The starting design is a 90-residue helical minibinder that lays its first two helices against the CRISPR-associated protein Cas2 from Pseudomonadota.

Target sequence: MKYLITYDNKPPRNYTALYTLLNSWSAARVAESVWLAELKGPASAVRDLVRAKLDPSDRVVVIELKTGSDWATCHALPAGNDWLKRNL

Starting binder: SKEEKEKIMSKYLVPVYEAMGKVADRLKDPKAMDELNEIIPELQDHGRNDPEALKKVMEAAREWVKKNPEFKEEMEKALKVMEKMLKLLQ

Folding the sequences together gives this model.
């Protein structure tokens, strides 16, 4: 299943635990707090794993993307833009 | 393939961020934390795919270590992995 994952972008935090998790998934960063990944498991499981690496007050949104979904970007980070071209 | 190279670089970044995470967990100086937080996104967005960008990230990390020598051992683990990444990009 393909996911868009986003969270709050608050003043400086240590995101190394989150970046460790996301890179273990080979996730692609498309914007400052927006990542794209292909994973096994439901959106609620992805949300819970991401939430565990963040502050309890941080917001997390996980949305499944379908192959063929319409998309457009402006100034997207290269890895995320390439991921969209390959996967959607 | 480009996709396989991206997956390989992501796998190399895991131990880099684990080492930097251990440093960040113990780091008390807010200025040193801010500097580390400038290095991490540059590595994630550019250093993983461009040998010149990676060299600049590694240089910034070495300068950071000079300012924060108590973390030298752990940061050198991250630098050793980045050296392997550099060889793969060249």
């Amino acid at each position: 299943m393909k996911y868009l994952i986003t969270y709050d972008n608050k003043p400086p935090r240590n995101y190394t635990a989150l970046y460790t998790l996301l890179n273990s998934w080979s996730a692609a960063r498309v914007a400052e707090s927006v990542w794209l990944a292909e994973l096994k498991g439901p959106a609620s499981a992805v949300r819970d794993l991401v939430r565990a690496k963040l502050d309890p007050s941080d917001r997390v949104v996980v949305i499944e993307l379908k192959t063929g979904s319409d998309w457009a970007t402006c100034h997207a980070l290269p890895a995320g833009n390439d991921w969209l071209k390959r996967n959607l | 393939s480009k996709e396989e190279k991206e997956k390989i670089m992501s796998k190399y970044l895991v131990p880099v961020y684990e080492a930097m995470g251990k440093v960040a967990d113990r780091l008390k100086d807010p200025k040193a934390m801010d500097e580390l937080n400038e290095i991490i996104p540059e590595l994630q967005d550019h250093g993983r795919n461009d040998p010149e960008a990676l060299k600049k990230v590694m240089e910034a990390a070495r300068e950071w270590v000079k300012k924060n020598p108590e973390f030298k051992e752990e940061m050198e683990k991250a630098l050793k992995v980045m050296e392997k990444m550099l060889k793969l990009l060249q």

On binder helix 1, Ser10, Leu13, Val14 and Tyr17 gather around target Asn23. From binder helix 2, Gln44 and Arg48 hydrogen-bond to that same asparagine, while Asp45 forms a salt bridge with target Arg29. All structures and binding effects here are model predictions, so experiments could show something different. Every mutation is in the binder, and I label target residues as such. Each mutant is built on the current lead, initially the starting design, and compared with it.

First comes Arg48 to Met, replacing one of the hydrogen-bond partners of target Asn23. Introduce it and what you get is a decline in predicted binding. Met48 finds no lasting contact, and Ser10 also slips off the target. The likely reason is that methionine has much of arginine's reach but cannot donate the hydrogen bond.

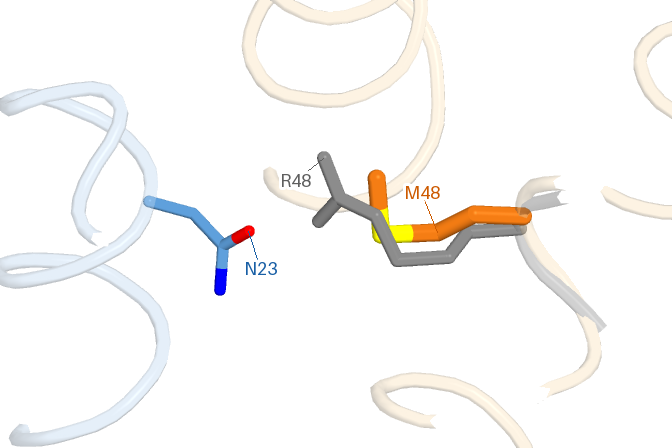
Arg48 to Met beside target Asn23, with the old side chain in gray, the new one in orange and the target in blue. Dashes in these pictures mark polar contacts in a single prediction; some don't hold up in repeat predictions, and the text doesn't count them.

Ser10 rests against target Asn23 and Ser26. Mutating Ser10 to Asn may render the binder less potent than the current lead, going by the prediction. Asn10 hydrogen-bonds to target Ser26, but Leu13 and Val14 both let go of target Asn23, suggesting that the larger side chain shifts how helix 1 sits.

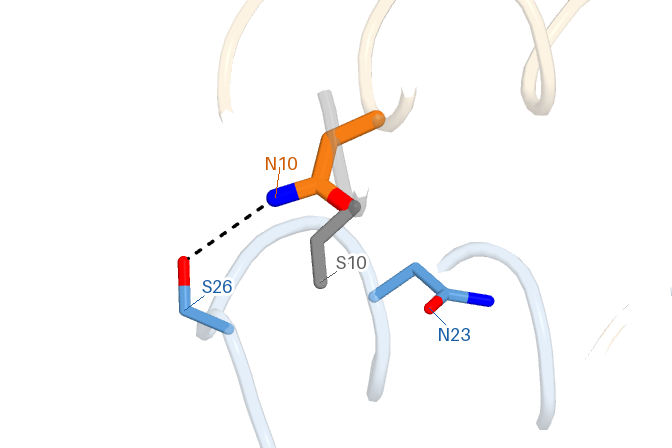
Ser10 to Asn, with target Asn23 and Ser26.

The next mutant combines Lys7 to His with Gln44 to Met. Lys7 only grazes target Ser26, while Gln44 touches target Tyr19 and Trp35 besides its bond to target Asn23. The computed binding call is greatly weakened. His7 has no stable partner, and Met44 lies against target Leu22, Asn23 and Trp35 without the hydrogen bond. That loss is a plausible cause, although the two mutations cannot be separated here.

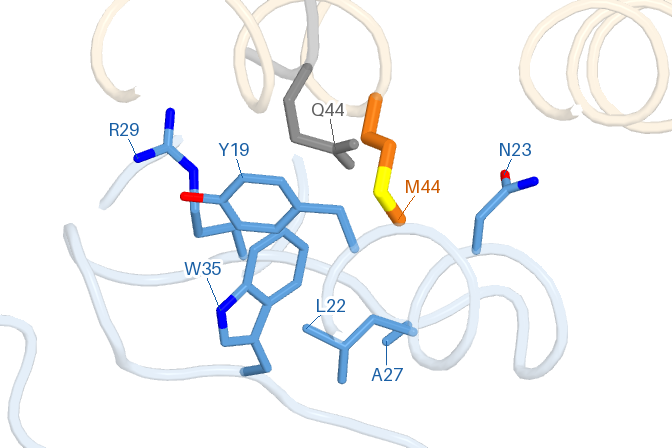
Gln44 to Met, with target residues including Leu22, Asn23 and Trp35.

Leu13, on helix 1, leans on target Asn23. Introduce Leu13 to Tyr and you get a steep drop in predicted binding. The tyrosine still reaches the asparagine, but Ser10, Val14 and Tyr17 all lose their packing against it. The ring probably takes up room its neighbors need.

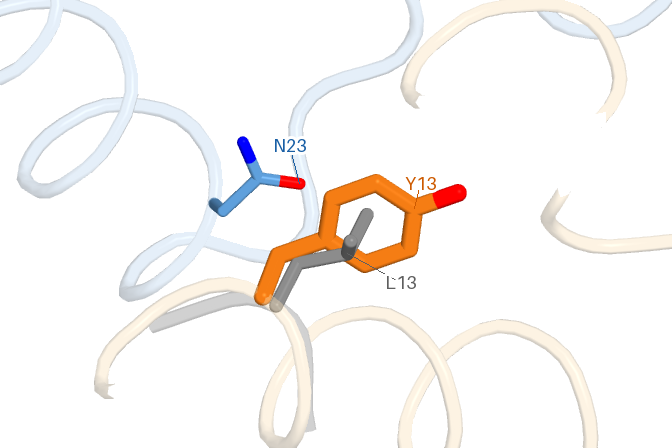
Leu13 to Tyr, next to target Asn23.

Lys11 to His comes paired with Asp45 to Tyr. Lys11 has no regular contact with Cas2, whereas Asp45 pairs with target Arg29 and touches target Leu77. Together they are predicted to render the binder far less potent. The mutant cannot be placed reliably on the target, so there are no new contacts to read. I suspect the bulky ring replacing a small acid, but His11 could contribute.

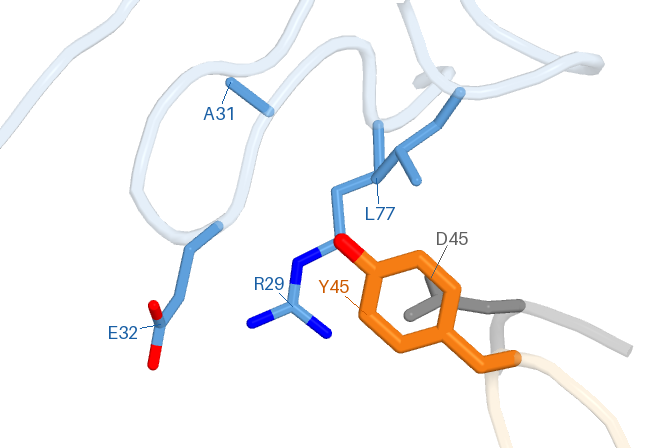
Asp45 to Tyr, with target Arg29, Ala31, Glu32 and Leu77.

Glu3 to Asp shortens a side chain at the start of helix 1 that lies against target Arg86. Here the modelled binding call is essentially unchanged. Asp3 keeps the contact and adds a salt bridge, but an ion pair at a helix end, probably well exposed to water, may be worth little. The starting design remains the current lead.

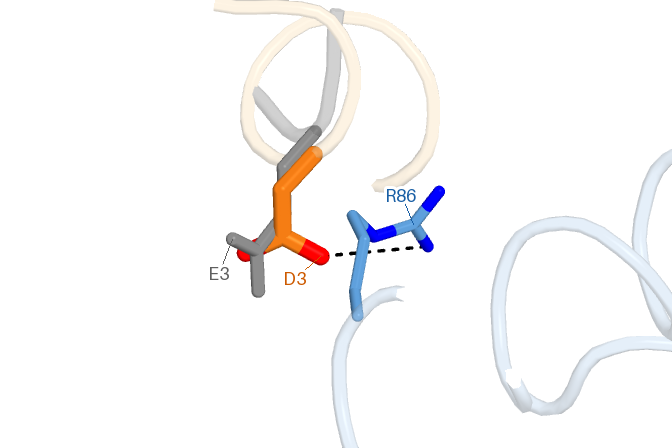
Glu3 to Asp, beside target Arg86.

Pro41, in helix 2, just brushes target Arg29. Introduce Pro41 to Asp and what you get is an improvement in predicted binding. Asp41 forms a salt bridge with that arginine and a hydrogen bond with target Tyr19, while some packing is lost elsewhere, including Glu18 against target Thr20. The new polar contacts likely outweigh this, and removing a proline may also steady the helix. This mutant becomes the current lead.

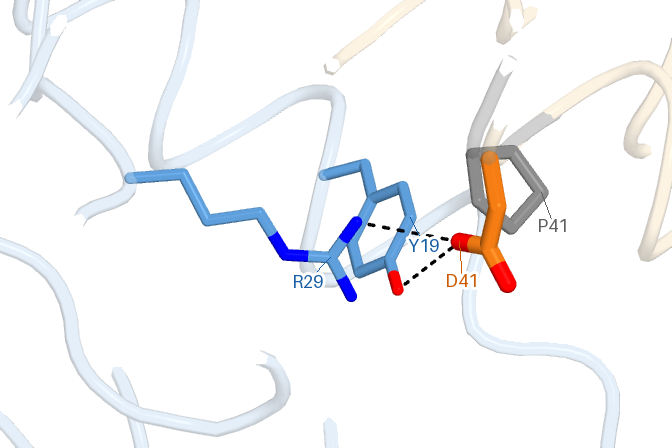
Pro41 to Asp, with target Tyr19 and Arg29.

With Asp41 carried forward, Met20 to Arg alters a helix 1 residue in glancing contact with target Thr16. It is expected to leave the binder much less potent than the current lead. No dependable bound arrangement emerges, so contacts cannot explain the result. One possibility is that the methionine supports the binder's own hydrophobic packing, where a charge would be costly.

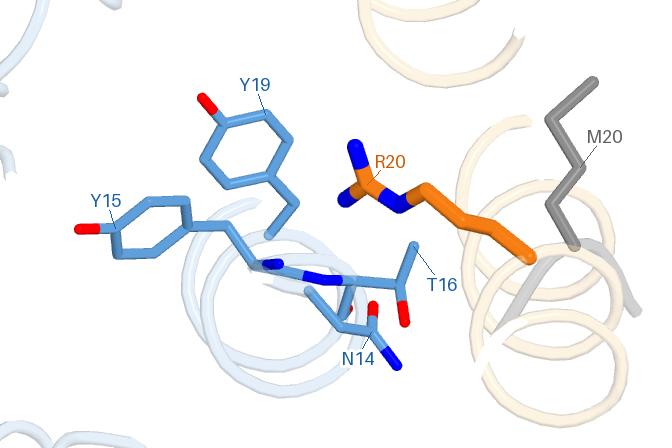
Met20 to Arg, overlaid on the earlier design's pose, with target Asn14, Tyr15, Thr16 and Tyr19.

Glu76 to Asp falls in helix 4, at a position with no sustained target contact. The computed call is about the same binding as before. Asp76 does not engage Cas2 either, which fits a charge-preserving swap outside the interface. It is not kept.

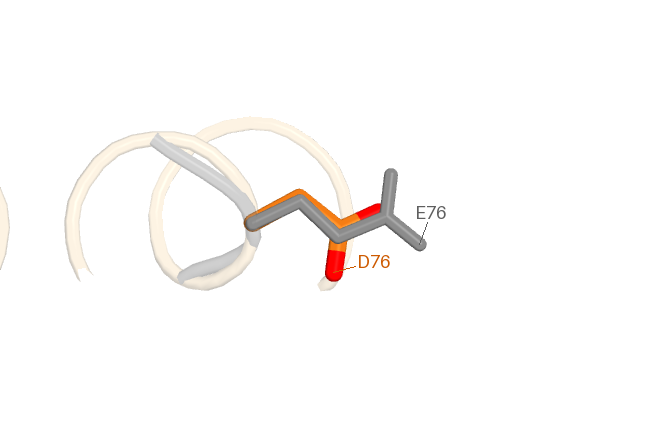
Glu76 to Asp, with no target residue near enough to show.

Asn37, on helix 2, lightly touches target Pro12 and Arg13. Put in Asn37 to Phe and predicted binding falls sharply. The ring settles against target Asn14 and Thr16, while distant Glu6 comes near both target Arg86 and the like-charged target Asp82. A large hydrophobic group may suit this polar loop poorly and nudge the whole binder out of position.

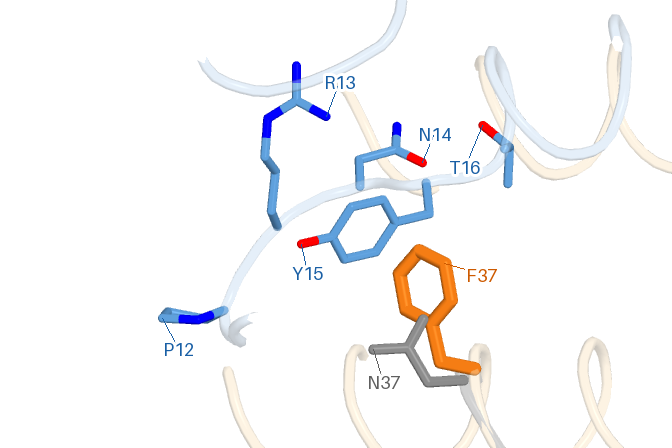
Asn37 to Phe, with the target stretch from Pro12 through Thr16.

Val57 sits in helix 3 and has no persistent contact with Cas2. Val57 to Thr may leave the binder about equally potent, according to the prediction. Thr57 stays off the target too, and its similar branched shape probably makes it an easy substitute. The current lead keeps valine.

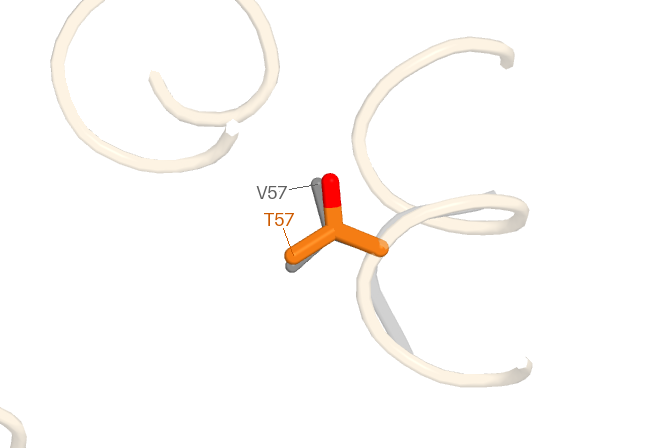
Val57 to Thr, with no target residue within drawing range.

Asp25 to Glu lengthens a helix 1 side chain that hydrogen-bonds to target Asn14 in the current lead. The predicted binding call is roughly unchanged. Glu25 only skims the asparagine, which suggests that this bond at the rim contributes little. Asp25 stays.

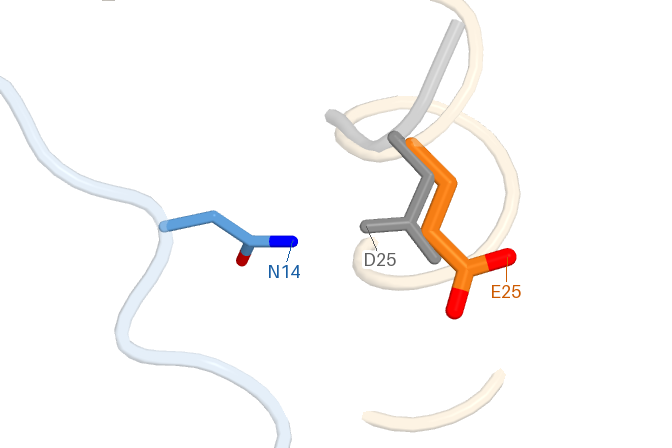
Asp25 to Glu, beside target Asn14.

Ile8 to Thr and Tyr17 to Phe arrive together on helix 1. Ile8 has no settled target contact, and Tyr17 rests on target Tyr19. Introduce both and you get better predicted binding. Thr8 remains out of contact, Phe17 keeps the packing against target Tyr19, and Glu18 regains target Thr20. The ring appears sufficient at position 17, and dropping the hydroxyl may spare the cost of stripping water from it, but neither mutation is tested alone. Both go into the current lead.

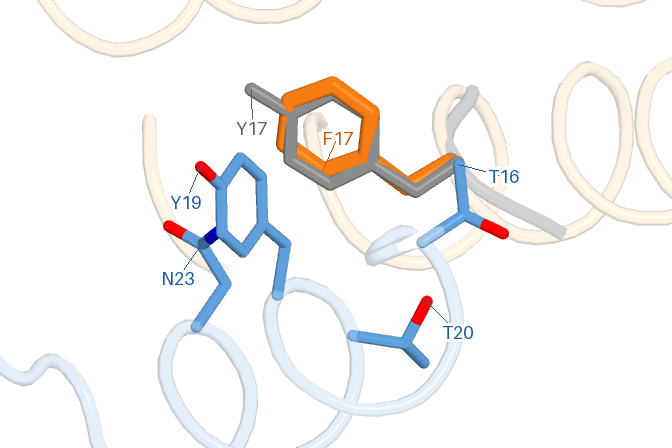
Tyr17 to Phe, with target Thr16, Tyr19, Thr20 and Asn23.

Next, Leu13 to Val is combined with Gln44 to Met. Both original residues meet target Asn23, the glutamine through a hydrogen bond, and Gln44 also touches target Trp35. The pair is predicted to make the binder far less potent. Val13 keeps its contact, and Met44 spreads over target Tyr19, Leu22, Asn23 and Trp35. Ser10 now hydrogen-bonds to target Asn23, while Val14 loses touch with it. Both Met44 mutants fare badly, hinting that extra packing cannot replace this position's hydrogen bond, though each carries a second mutation.

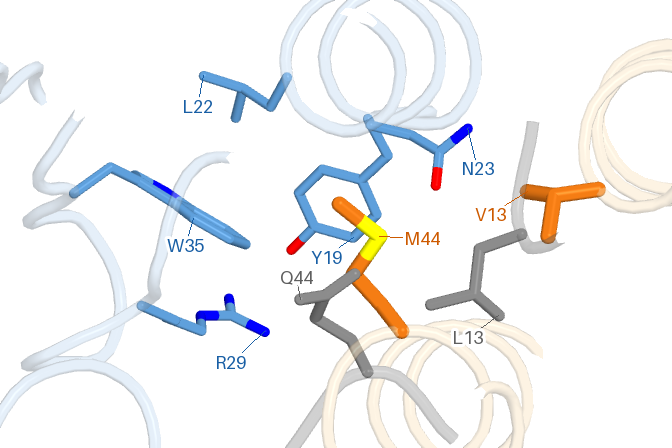
Gln44 to Met and Leu13 to Val, with target Tyr19, Leu22, Asn23, Arg29 and Trp35.

Gln44 to Glu with Asp45 to Asn moves a negative charge one place along helix 2. Beforehand, Gln44 engages target Asn23 and Trp35, and Asp45 engages target Arg29 and Leu77. The computed binding call is about level with the current lead. Glu44 retains the hydrogen bond to target Asn23, and Asn45 makes one to target Arg29. That arginine loses its salt bridges from binder positions 41 and 45, while Glu3 gains one to target Arg86. Keeping similar shapes and polar contacts probably cushions the change. Neither mutation is adopted.

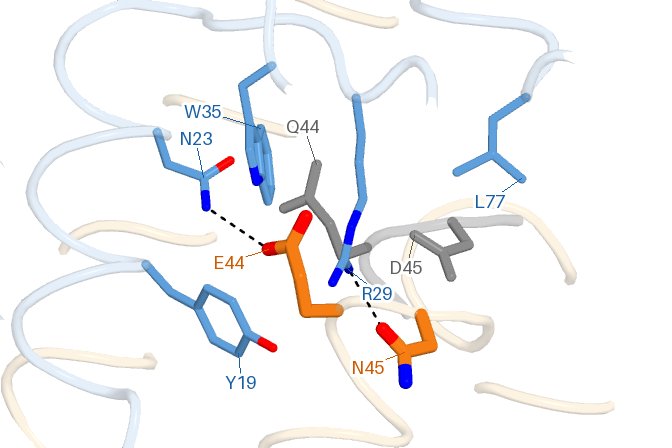
Gln44 to Glu and Asp45 to Asn, with target Tyr19, Asn23, Arg29, Trp35 and Leu77.

Asp41 links target Tyr19 and Arg29. Introduce Asp41 to His and what you get is a large decline in predicted binding. His41 still hydrogen-bonds to target Tyr19 and also touches target Tyr15, but its salt bridge is gone, and Ala24 and Asp25 come away from target Asn14. Since the previous mutant tolerates those same losses, the likely problem is a bulkier ring combined with the removal of negative charge, this time with no replacement nearby.

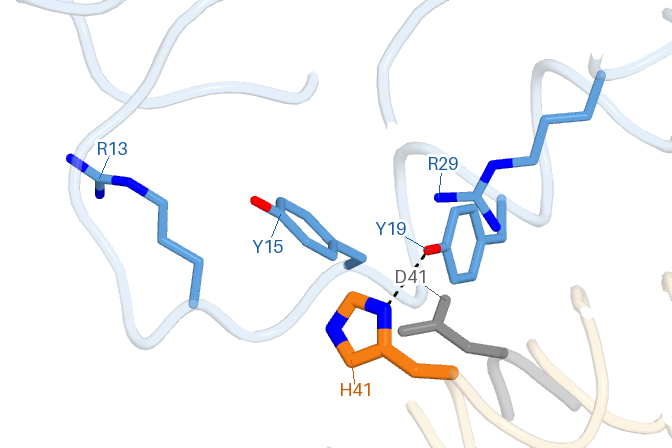
Asp41 to His, with target Arg13, Tyr15, Tyr19 and Arg29.

The best design overall carries Ile8 to Thr, Tyr17 to Phe and Pro41 to Asp. It is predicted to bind far better than the starting design, and its interface is modelled with confidence.

Final binder: SKEEKEKTMSKYLVPVFEAMGKVADRLKDPKAMDELNEIIDELQDHGRNDPEALKKVMEAAREWVKKNPEFKEEMEKALKVMEKMLKLLQ

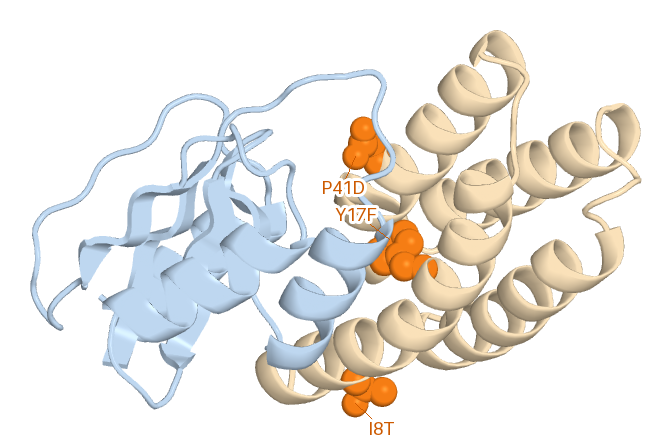
The whole final complex, with the target in pale blue, the binder in pale orange and the side chains that differ from the start as orange spheres.

For this face of Cas2, the predictions favor a close fit around target Asn23. That means a small Ser10 and aliphatic Leu13 and Val14 on helix 1, with hydrogen bonds from Arg48 and position 44 on helix 2. Against target Tyr19 they favor an aromatic ring at binder position 17, where Phe does well alongside Thr8. Near target Arg29 they favor compact polar residues with negative charge, especially Asp41, accompanied by either Gln44 and Asp45 or Glu44 and Asn45.

They argue against enlarging binder positions 10 and 13, putting rings at 37 or 41, placing arginine at 20, or trading Arg48 for methionine. Met44 and Tyr45 also look risky, although that evidence comes only from double mutants. Conservative single swaps at the rim or away from the interface leave predicted binding about where it is.